# Side-chain swaps in a minibinder against an Actinoplanes enzyme

The target is a catechol 2,3-dioxygenase-like lactoylglutathione lyase family enzyme from Actinoplanes.

Target sequence: MRIRRISWLGVKTDSYQETRDFFADVAGLDVAYEKPDFAVFRMADGDLLEVFGPDADDPPEQFAAEKVVAGLLVDDIDEATATLRAAGIELLGPQQSGSDGYRWQHFRLPDGKVFELSTGPGAD

Starting binder: SKYMTLQELLRKYLYEYFARFRGEALAEEARSVSDDELEKLAKKHELEIRAEAEAAKAAGLAESEEGKLLLDVLTYFSLIDRQDARRNQ

Co-folded model of the target and the binder:
Amino acid sequence: MRIRRISWLGVKTDSYQETRDFFADVAGLDVAYEKPDFAVFRMADGDLLEVFGPDADDPPEQFAAEKVVAGLLVDDIDEATATLRAAGIELLGPQQSGSDGYRWQHFRLPDGKVFELSTGPGAD
Amino acid sequence: SKYMTLQELLRKYLYEYFARFRGEALAEEARSVSDDELEKLAKKHELEIRAEAEAAKAAGLAESEEGKLLLDVLTYFSLIDRQDARRNQ
């Protein structure tokens, strides 16, 4: 499998307002979308950083215990998933997909850290 | 509330994209259709908008007014898809 870049970052926090304000006001990221306890920041090239507070109503179930999860862009998510399975890596939940061919799959390393694989038009 | 929904944001930026680059008929369609039809309309044009956004990035124009508009449309379309996928599992 080939990992091209880190294309997404999910940040879960108990201190939503402080974290949101850090990325908006100190890091200077554009706030693309916001609702109570959830913000989406867009990088200059379109990659996303998502911040989830404790009352966010749709956080990914797969990283409930994790504070930060990186999304790794791959060329072929089915090939990458097969590689992880062959290496004995735990896959978390089913592979998910959007209507535009964007797909993602969470996995857990032996030390408990969670990452996301992603691919497709929206991932790039 | 003060927050726009993802569909309201998609409608706003798809309308602006069509008004600026495609013509008044598509812009009016984006403004007037239901949320479900808006998403189908965005999907119909998504690959072309994505190709334009990639061309803008390659030209160093991603942060231009036009580049940001392309990225806005793609961003809100993708976020709708992601939320739908998360809620349906």
């Amino acid at each position: 499998m080939r990992i091209r870049r880190i294309s997404w970052l999910g940040v879960k926090t108990d201190s939503y307002q402080e974290t949101r304000d850090f990325f908006a006001d100190v890091a200077g990221l554009d706030v693309a979308y916001e609702k109570p306890d959830f913000a989406v920041f867009r990088m200059a090239d379109g990659d996303l950083l998502e911040v989830f507070g404790p009352d966010a109503d749709d956080p990914p179930e797969q990283f409930a215990a994790e504070k930060v999860v990186a999304g790794l862009l791959v060329d072929d998510i089915d090939e990458a998933t097969a590689t992880l399975r062959a290496a004995g890596i735990e896959l978390l939940g089913p592979q998910q997909s959007g209507s535009d061919g964007y797909r993602w799959q969470h996995f857990r390393l032996p030390d408990g850290k969670v990452f996301e694989l992603s691919t497709g038009p929206g991932a790039d | 509330s003060k927050y726009m929904t993802l569909q309201e944001l998609l409608r706003k930026y798809l309308y602006e994209y069509f008004a600026r680059f495609r013509g008044e008929a598509l812009a009016e369609e984006a403004r007037s259709v239901s949320d479900d039809e808006l998403e189908k309309l965005a999907k119909k044009h998504e690959l072309e908008i994505r190709a334009e956004a990639e061309a803008a990035k390659a030209a160093g124009l991603a942060e231009s007014e036009e580049g940001k508009l392309l990225l806005d449309v793609l961003t809100y379309f993708s976020l709708i898809d992601r939320q739908d996928a998360r809620r349906n599992q």

All structures and outcomes here are computed predictions, and none is measured.

Design 1. Binder leucine 6 goes to methionine and lysine 43 to aspartate. Leu6 rests on target Tyr33, while Lys43 hydrogen-bonds to the backbone of target Ser99. The predicted effect is much weaker binding, so the starting design remains the baseline. The binder cannot be placed reliably, leaving no contacts to interpret. Aspartate may repel target Asp100, but neither swap is tested alone.

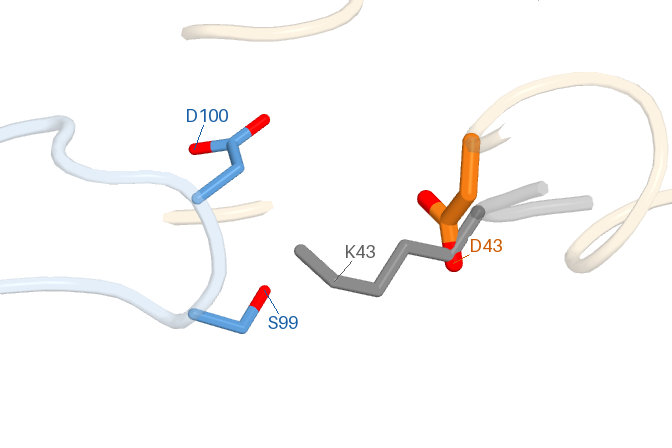
Lysine 43 to aspartate near target Ser99 and Asp100, with the old side chain gray, the new one orange and target residues blue. Here and below, any dashes link polar atoms that lie close in one sampled model; the text follows the consensus of the predictions, so the two can differ.

Design 2. Binder glutamate 46, in helix 3 near target Asp100, becomes alanine. The complex is predicted to be tighter, and this becomes the baseline. Ala46 lies against target Ser99 and Asp100, and binder Leu47 and Arg50 also settle onto Asp100. Relieving repulsion between carboxylates probably outweighs the polar contacts lost elsewhere.

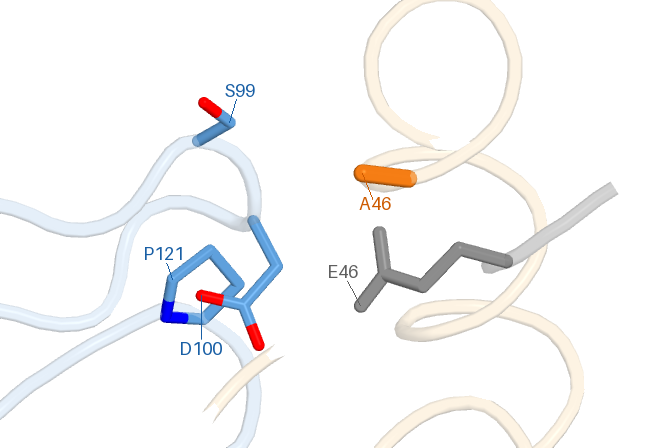
Glutamate 46 to alanine, with target Ser99, Asp100 and Pro121.

Design 3. Binder serine 78, in helix 4 with no lasting target contact, becomes arginine. This variant is predicted to be the stronger binder and is carried forward. Arg78 forms a salt bridge with target Asp100 and leans on Tyr102. The long, positive side chain apparently reaches partners that serine cannot.

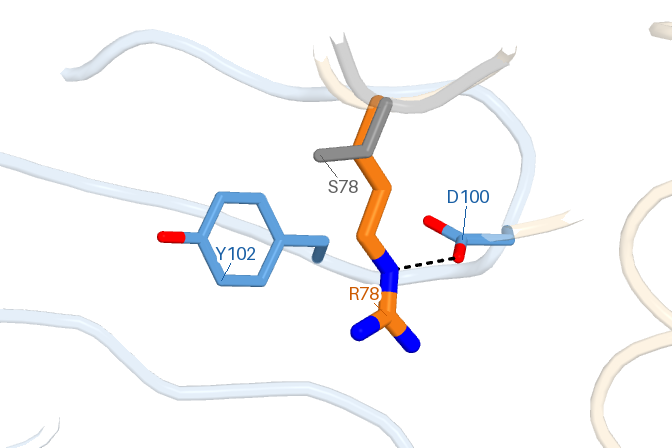
Serine 78 to arginine, with target Asp100 and Tyr102.

Design 4. Binder arginine 82 goes to phenylalanine and glutamine 83 to tyrosine. Arg82 touches target Trp8 and Trp104, hydrogen-bonds to Tyr102 and pairs with Glu116; Gln83 hydrogen-bonds to target Asp58. Binding is expected to weaken, and the baseline stays. Phe82 meets target Tyr102 and Trp104, while Tyr83 only grazes Lys35 and Asp58. The rings seem a poor exchange for those polar bonds, though either swap could be responsible.

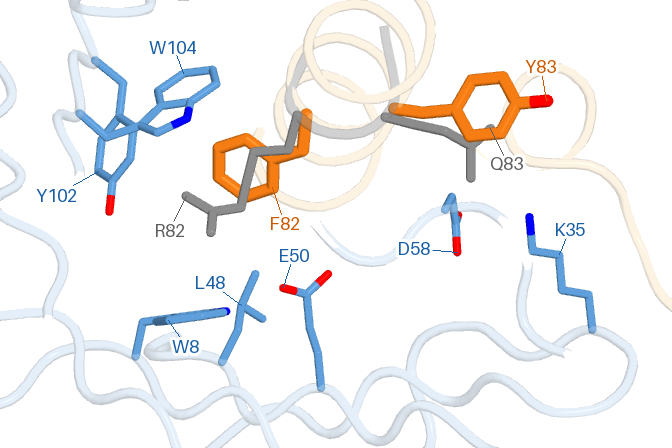
Arginine 82 to phenylalanine and glutamine 83 to tyrosine, with target residues including Trp8, Asp58, Tyr102 and Trp104.

Design 5. Binder phenylalanine 77 and leucine 79 both become isoleucine. Phe77 lies against target Ser99 and Asp100, and Leu79 against Val40. The modelled complex is tighter, so both swaps join the baseline. Ile77 only brushes target Ser99, while Ile79 touches Tyr33 as well as Val40. Binder Arg78 also reaches target Leu48. A better hydrophobic fit is plausible, but the credit cannot be divided.

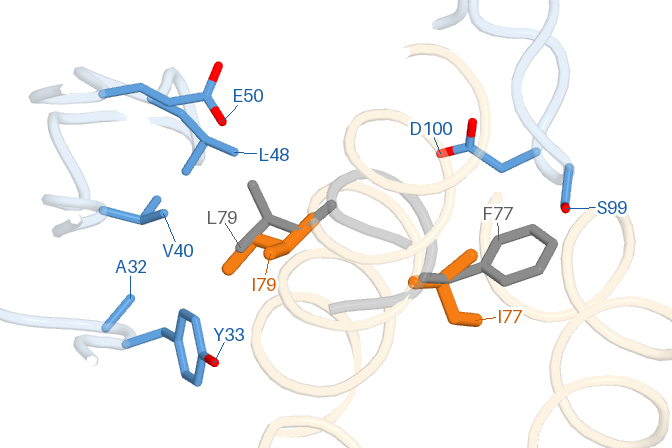
Phenylalanine 77 and leucine 79 to isoleucine, with target residues including Tyr33, Val40 and Ser99.

Design 6. Binder tyrosine 3 goes to lysine and leucine 6 to methionine. Tyr3, in the opening loop, covers target Glu34, Lys35 and Pro36; Leu6 touches Tyr33. This variant is predicted to bind more weakly and is dropped. Lys3 pairs with target Glu34 but approaches positive Arg20, and Met6 still touches Tyr33. Binder Arg50 loses its salt bridge to target Asp100. That loss, the repulsion or methionine's flexibility could each contribute.

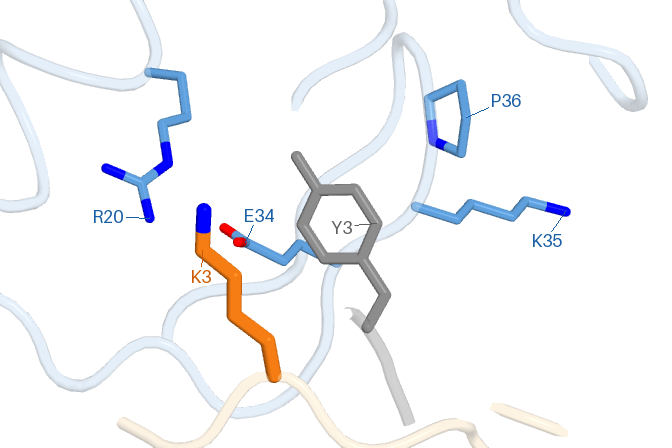
Tyrosine 3 to lysine, with target Arg20, Glu34, Lys35 and Pro36.

Design 7. Binder isoleucine 79, seated on target Tyr33 and Val40, becomes glutamine. The computed effect is far weaker binding, so isoleucine stays. Gln79 hydrogen-bonds to target Glu50 but leaves the hydrophobic patch, and neighbouring binder residues lose contacts with target Arg42, Leu48 and Trp8. A nonpolar side chain here probably helps seat helix 4.

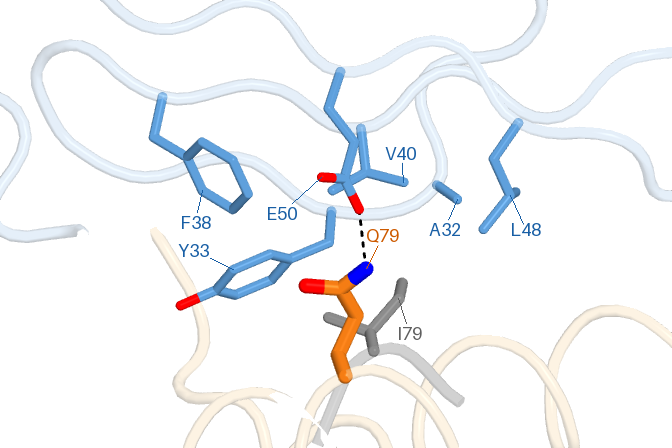
Isoleucine 79 to glutamine, with target residues including Tyr33, Val40 and Glu50.

Design 8. Binder arginine 86, which pairs with target Glu50 and touches Phe52 and Pro60, becomes isoleucine. The complex is expected to be about as tight as before, and the baseline stays. Ile86 rests on target Asp57 and Pro59 instead, perhaps offsetting the lost salt bridge.

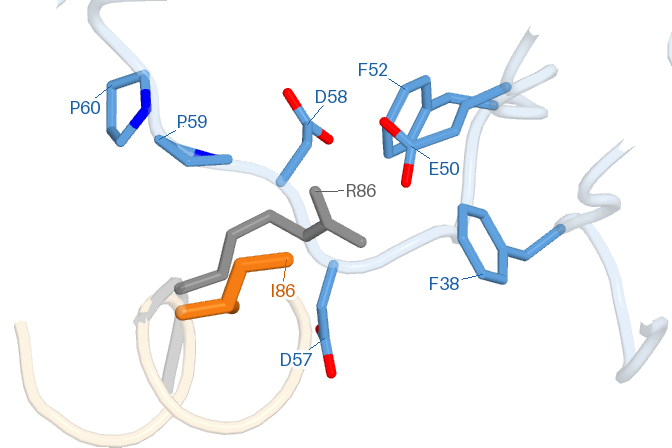
Arginine 86 to isoleucine, with target residues including Glu50, Phe52, Asp57 and Pro59.

Design 9. Binder threonine 5, a loop residue grazing target Tyr33, becomes serine. The variant is predicted to be neither stronger nor weaker and is not kept. Ser5 makes the same glancing contact, suggesting that threonine's methyl group contributes little.

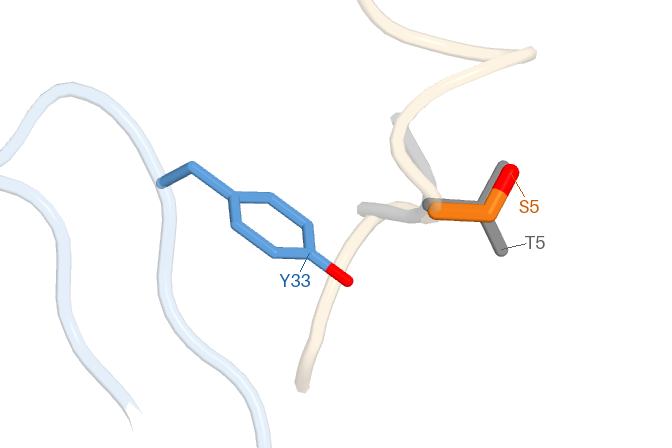
Threonine 5 to serine, with target Tyr33.

Design 10. Binder lysine 43, resting on target Ser99, becomes arginine. Predicted binding changes little, so lysine stays. Arg43 preserves both the charge and the contact, which may explain the tie. A new salt bridge from binder Arg50 to target Asp124 brings no evident benefit.

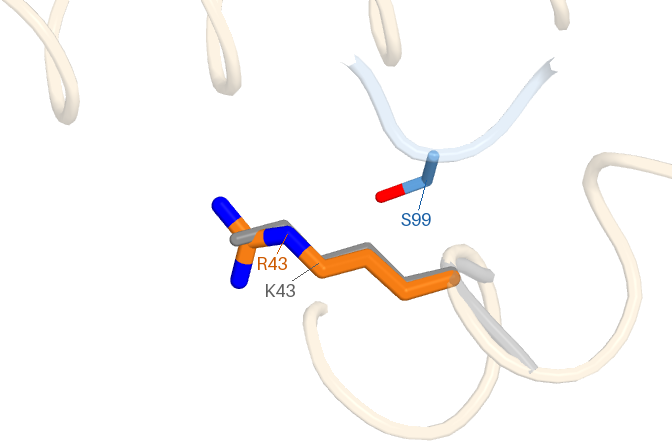
Lysine 43 to arginine, with target Ser99.

Design 11. Binder methionine 4 goes to tryptophan and alanine 53 to tyrosine. Met4 skims target Tyr33 and Glu34, while Ala53, in helix 3, has no consistent partner. The complex is predicted to be tighter, and both swaps enter the baseline. Trp4 remains peripheral, but Tyr53 hydrogen-bonds to target Asp45, which also gains a salt bridge from binder Lys57 and contact with binder Leu71. This cluster is a plausible cause, although neither swap is isolated.

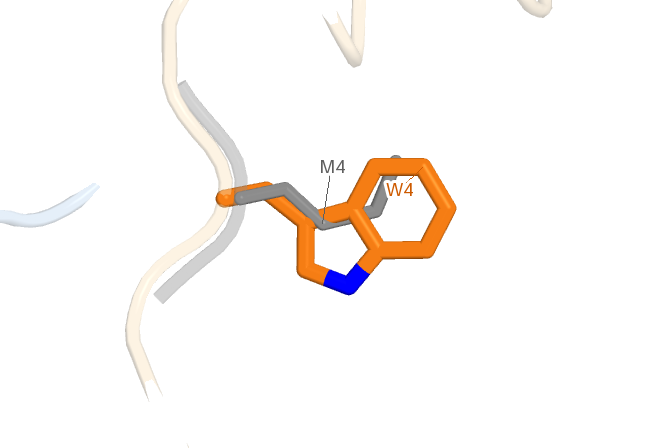
Methionine 4 to tryptophan, with no target residue near enough to draw.

Design 12. Binder threonine 75, hydrogen-bonded to target Arg42, becomes glutamate. This variant is the weaker binder in the prediction, so threonine stays. Glu75 forms a salt bridge with target Arg42, and binder Tyr76 gains a hydrogen bond to it. These contacts do not explain the decline; burying a longer, charged side chain may carry a cost.

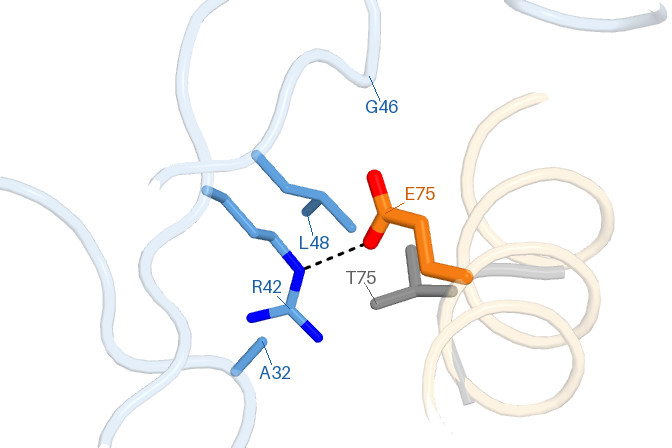
Threonine 75 to glutamate, with target Ala32, Arg42, Gly46 and Leu48.

Design 13. Binder tyrosine 3, lying across target Glu34, Lys35 and Pro36, becomes arginine. Binding is expected to get neither stronger nor weaker, and the baseline holds. Arg3 only skims those residues, so the ring's packing seems dispensable, and its loss alone is unlikely to explain design 6.

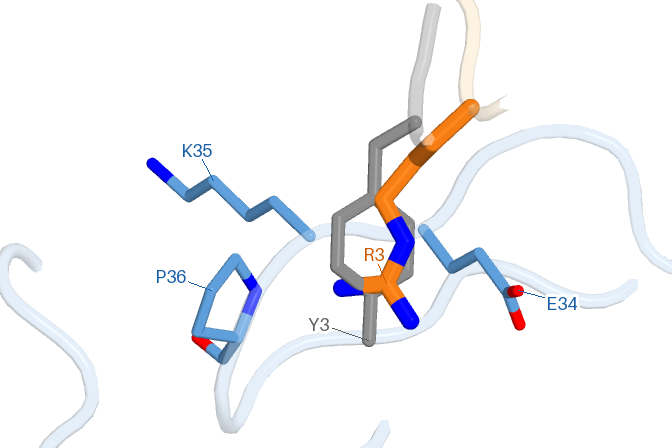
Tyrosine 3 to arginine, with target Glu34, Lys35 and Pro36.

Design 14. Binder lysine 43, still against target Ser99, goes to arginine again, now alongside Trp4 and Tyr53. The modelled complex is about as tight as the baseline's, and the swap is not kept. Arg43 adds a hydrogen bond to target Ser99, which may merely replace one made with water.

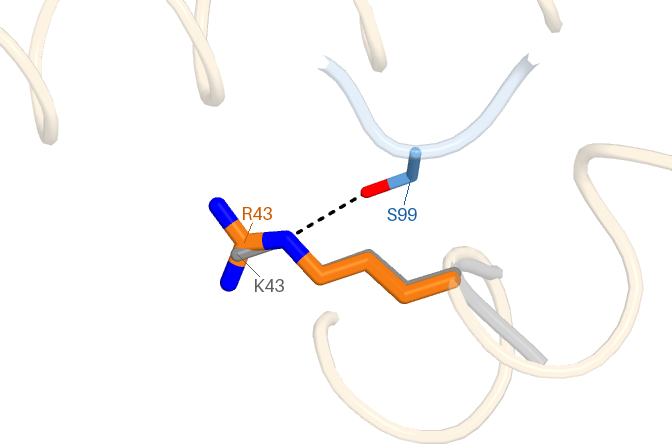
Lysine 43 to arginine, beside target Ser99.

Design 15. Binder aspartate 72 goes to leucine and threonine 75 to glutamine. Both hold target Arg42, Asp72 by a salt bridge and Thr75 by a hydrogen bond. The variant is predicted to be a far weaker binder and is dropped. The new residues touch Arg42 without those bonds, although binder Tyr76 gains a hydrogen bond to it. Binder Arg50 and Arg78 also lose their salt bridges to target Asp100, suggesting that the pair of swaps unsettles the wider interface.

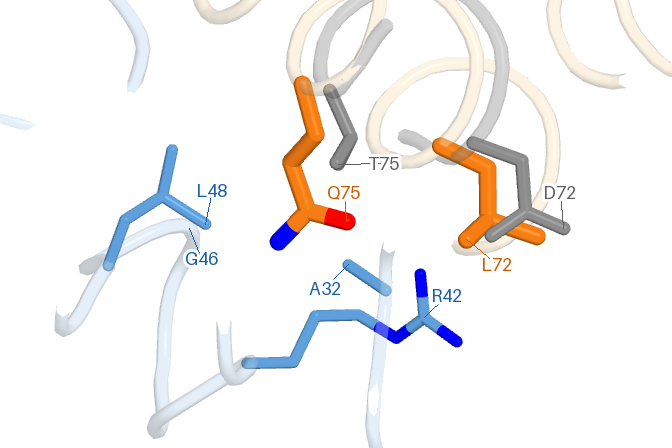
Aspartate 72 to leucine and threonine 75 to glutamine, with target Ala32, Arg42, Gly46 and Leu48.

Design 16. Binder tyrosine 53 goes to serine and arginine 82 to leucine. Tyr53 hydrogen-bonds to target Asp45; Arg82 pairs with target Glu50 and Glu116 amid Trp8, Tyr102 and Trp104. The predicted effect is weaker binding, and the baseline stays. Ser53 finds no steady partner, Leu82 keeps only target Trp104, and binder Lys57 loses its salt bridge to Asp45. Losses at either site could account for the result.

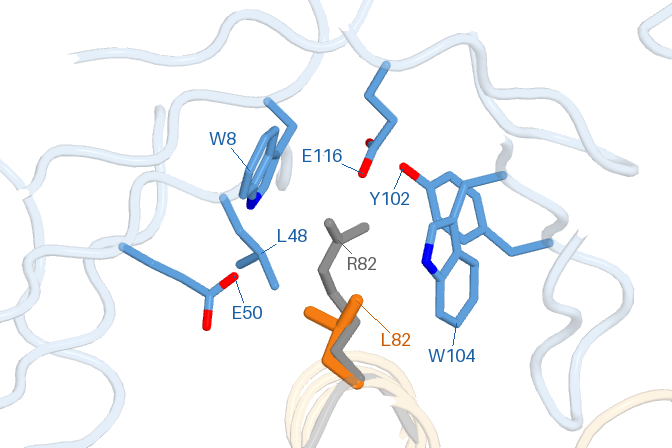
Arginine 82 to leucine, with target residues including Trp8, Glu50, Trp104 and Glu116.

The best overall is design 11, predicted to bind far more strongly than the start. It carries glutamate 46 to alanine, serine 78 to arginine, phenylalanine 77 and leucine 79 to isoleucine, methionine 4 to tryptophan, and alanine 53 to tyrosine.

Final binder: SKYWTLQELLRKYLYEYFARFRGEALAEEARSVSDDELEKLAKKHALEIRAEYEAAKAAGLAESEEGKLLLDVLTYIRIIDRQDARRNQ

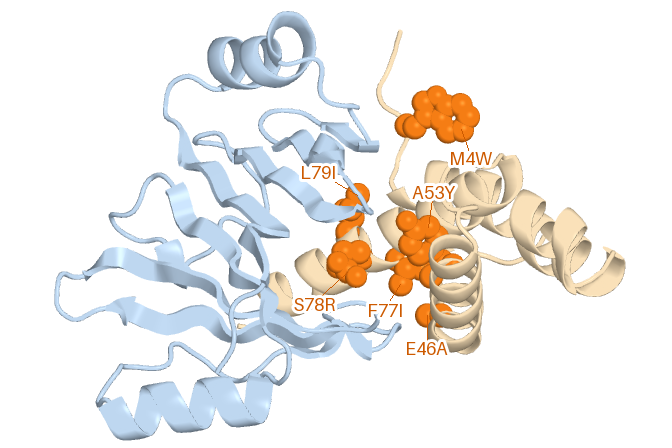
The final complex, with the target pale blue, the binder pale orange and side chains that differ from the start as orange spheres.

The predictions favor an interface built around binder helix 4. Position 79 suits a branched hydrophobic residue against target Tyr33 and Val40, and position 78 an arginine reaching target Asp100. Binder Asp72 and Thr75 suit target Arg42, while binder Arg82 suits the acidic and aromatic site around target Glu116 and Trp104. On helix 3, the predictions favor a small, neutral residue at 46 and possibly tyrosine at 53, facing target Asp45. The evidence for 53, 72 and 82 comes only from paired swaps.

Binder positions 3, 5, 43 and 86 each tolerate a single swap without predicted gain. The predictions argue against acidic side chains near target Asp100, a polar residue at 79, longer side chains at 75 and nonpolar replacements at 82. They also caution against accepting a swap simply because it adds a hydrogen bond or salt bridge.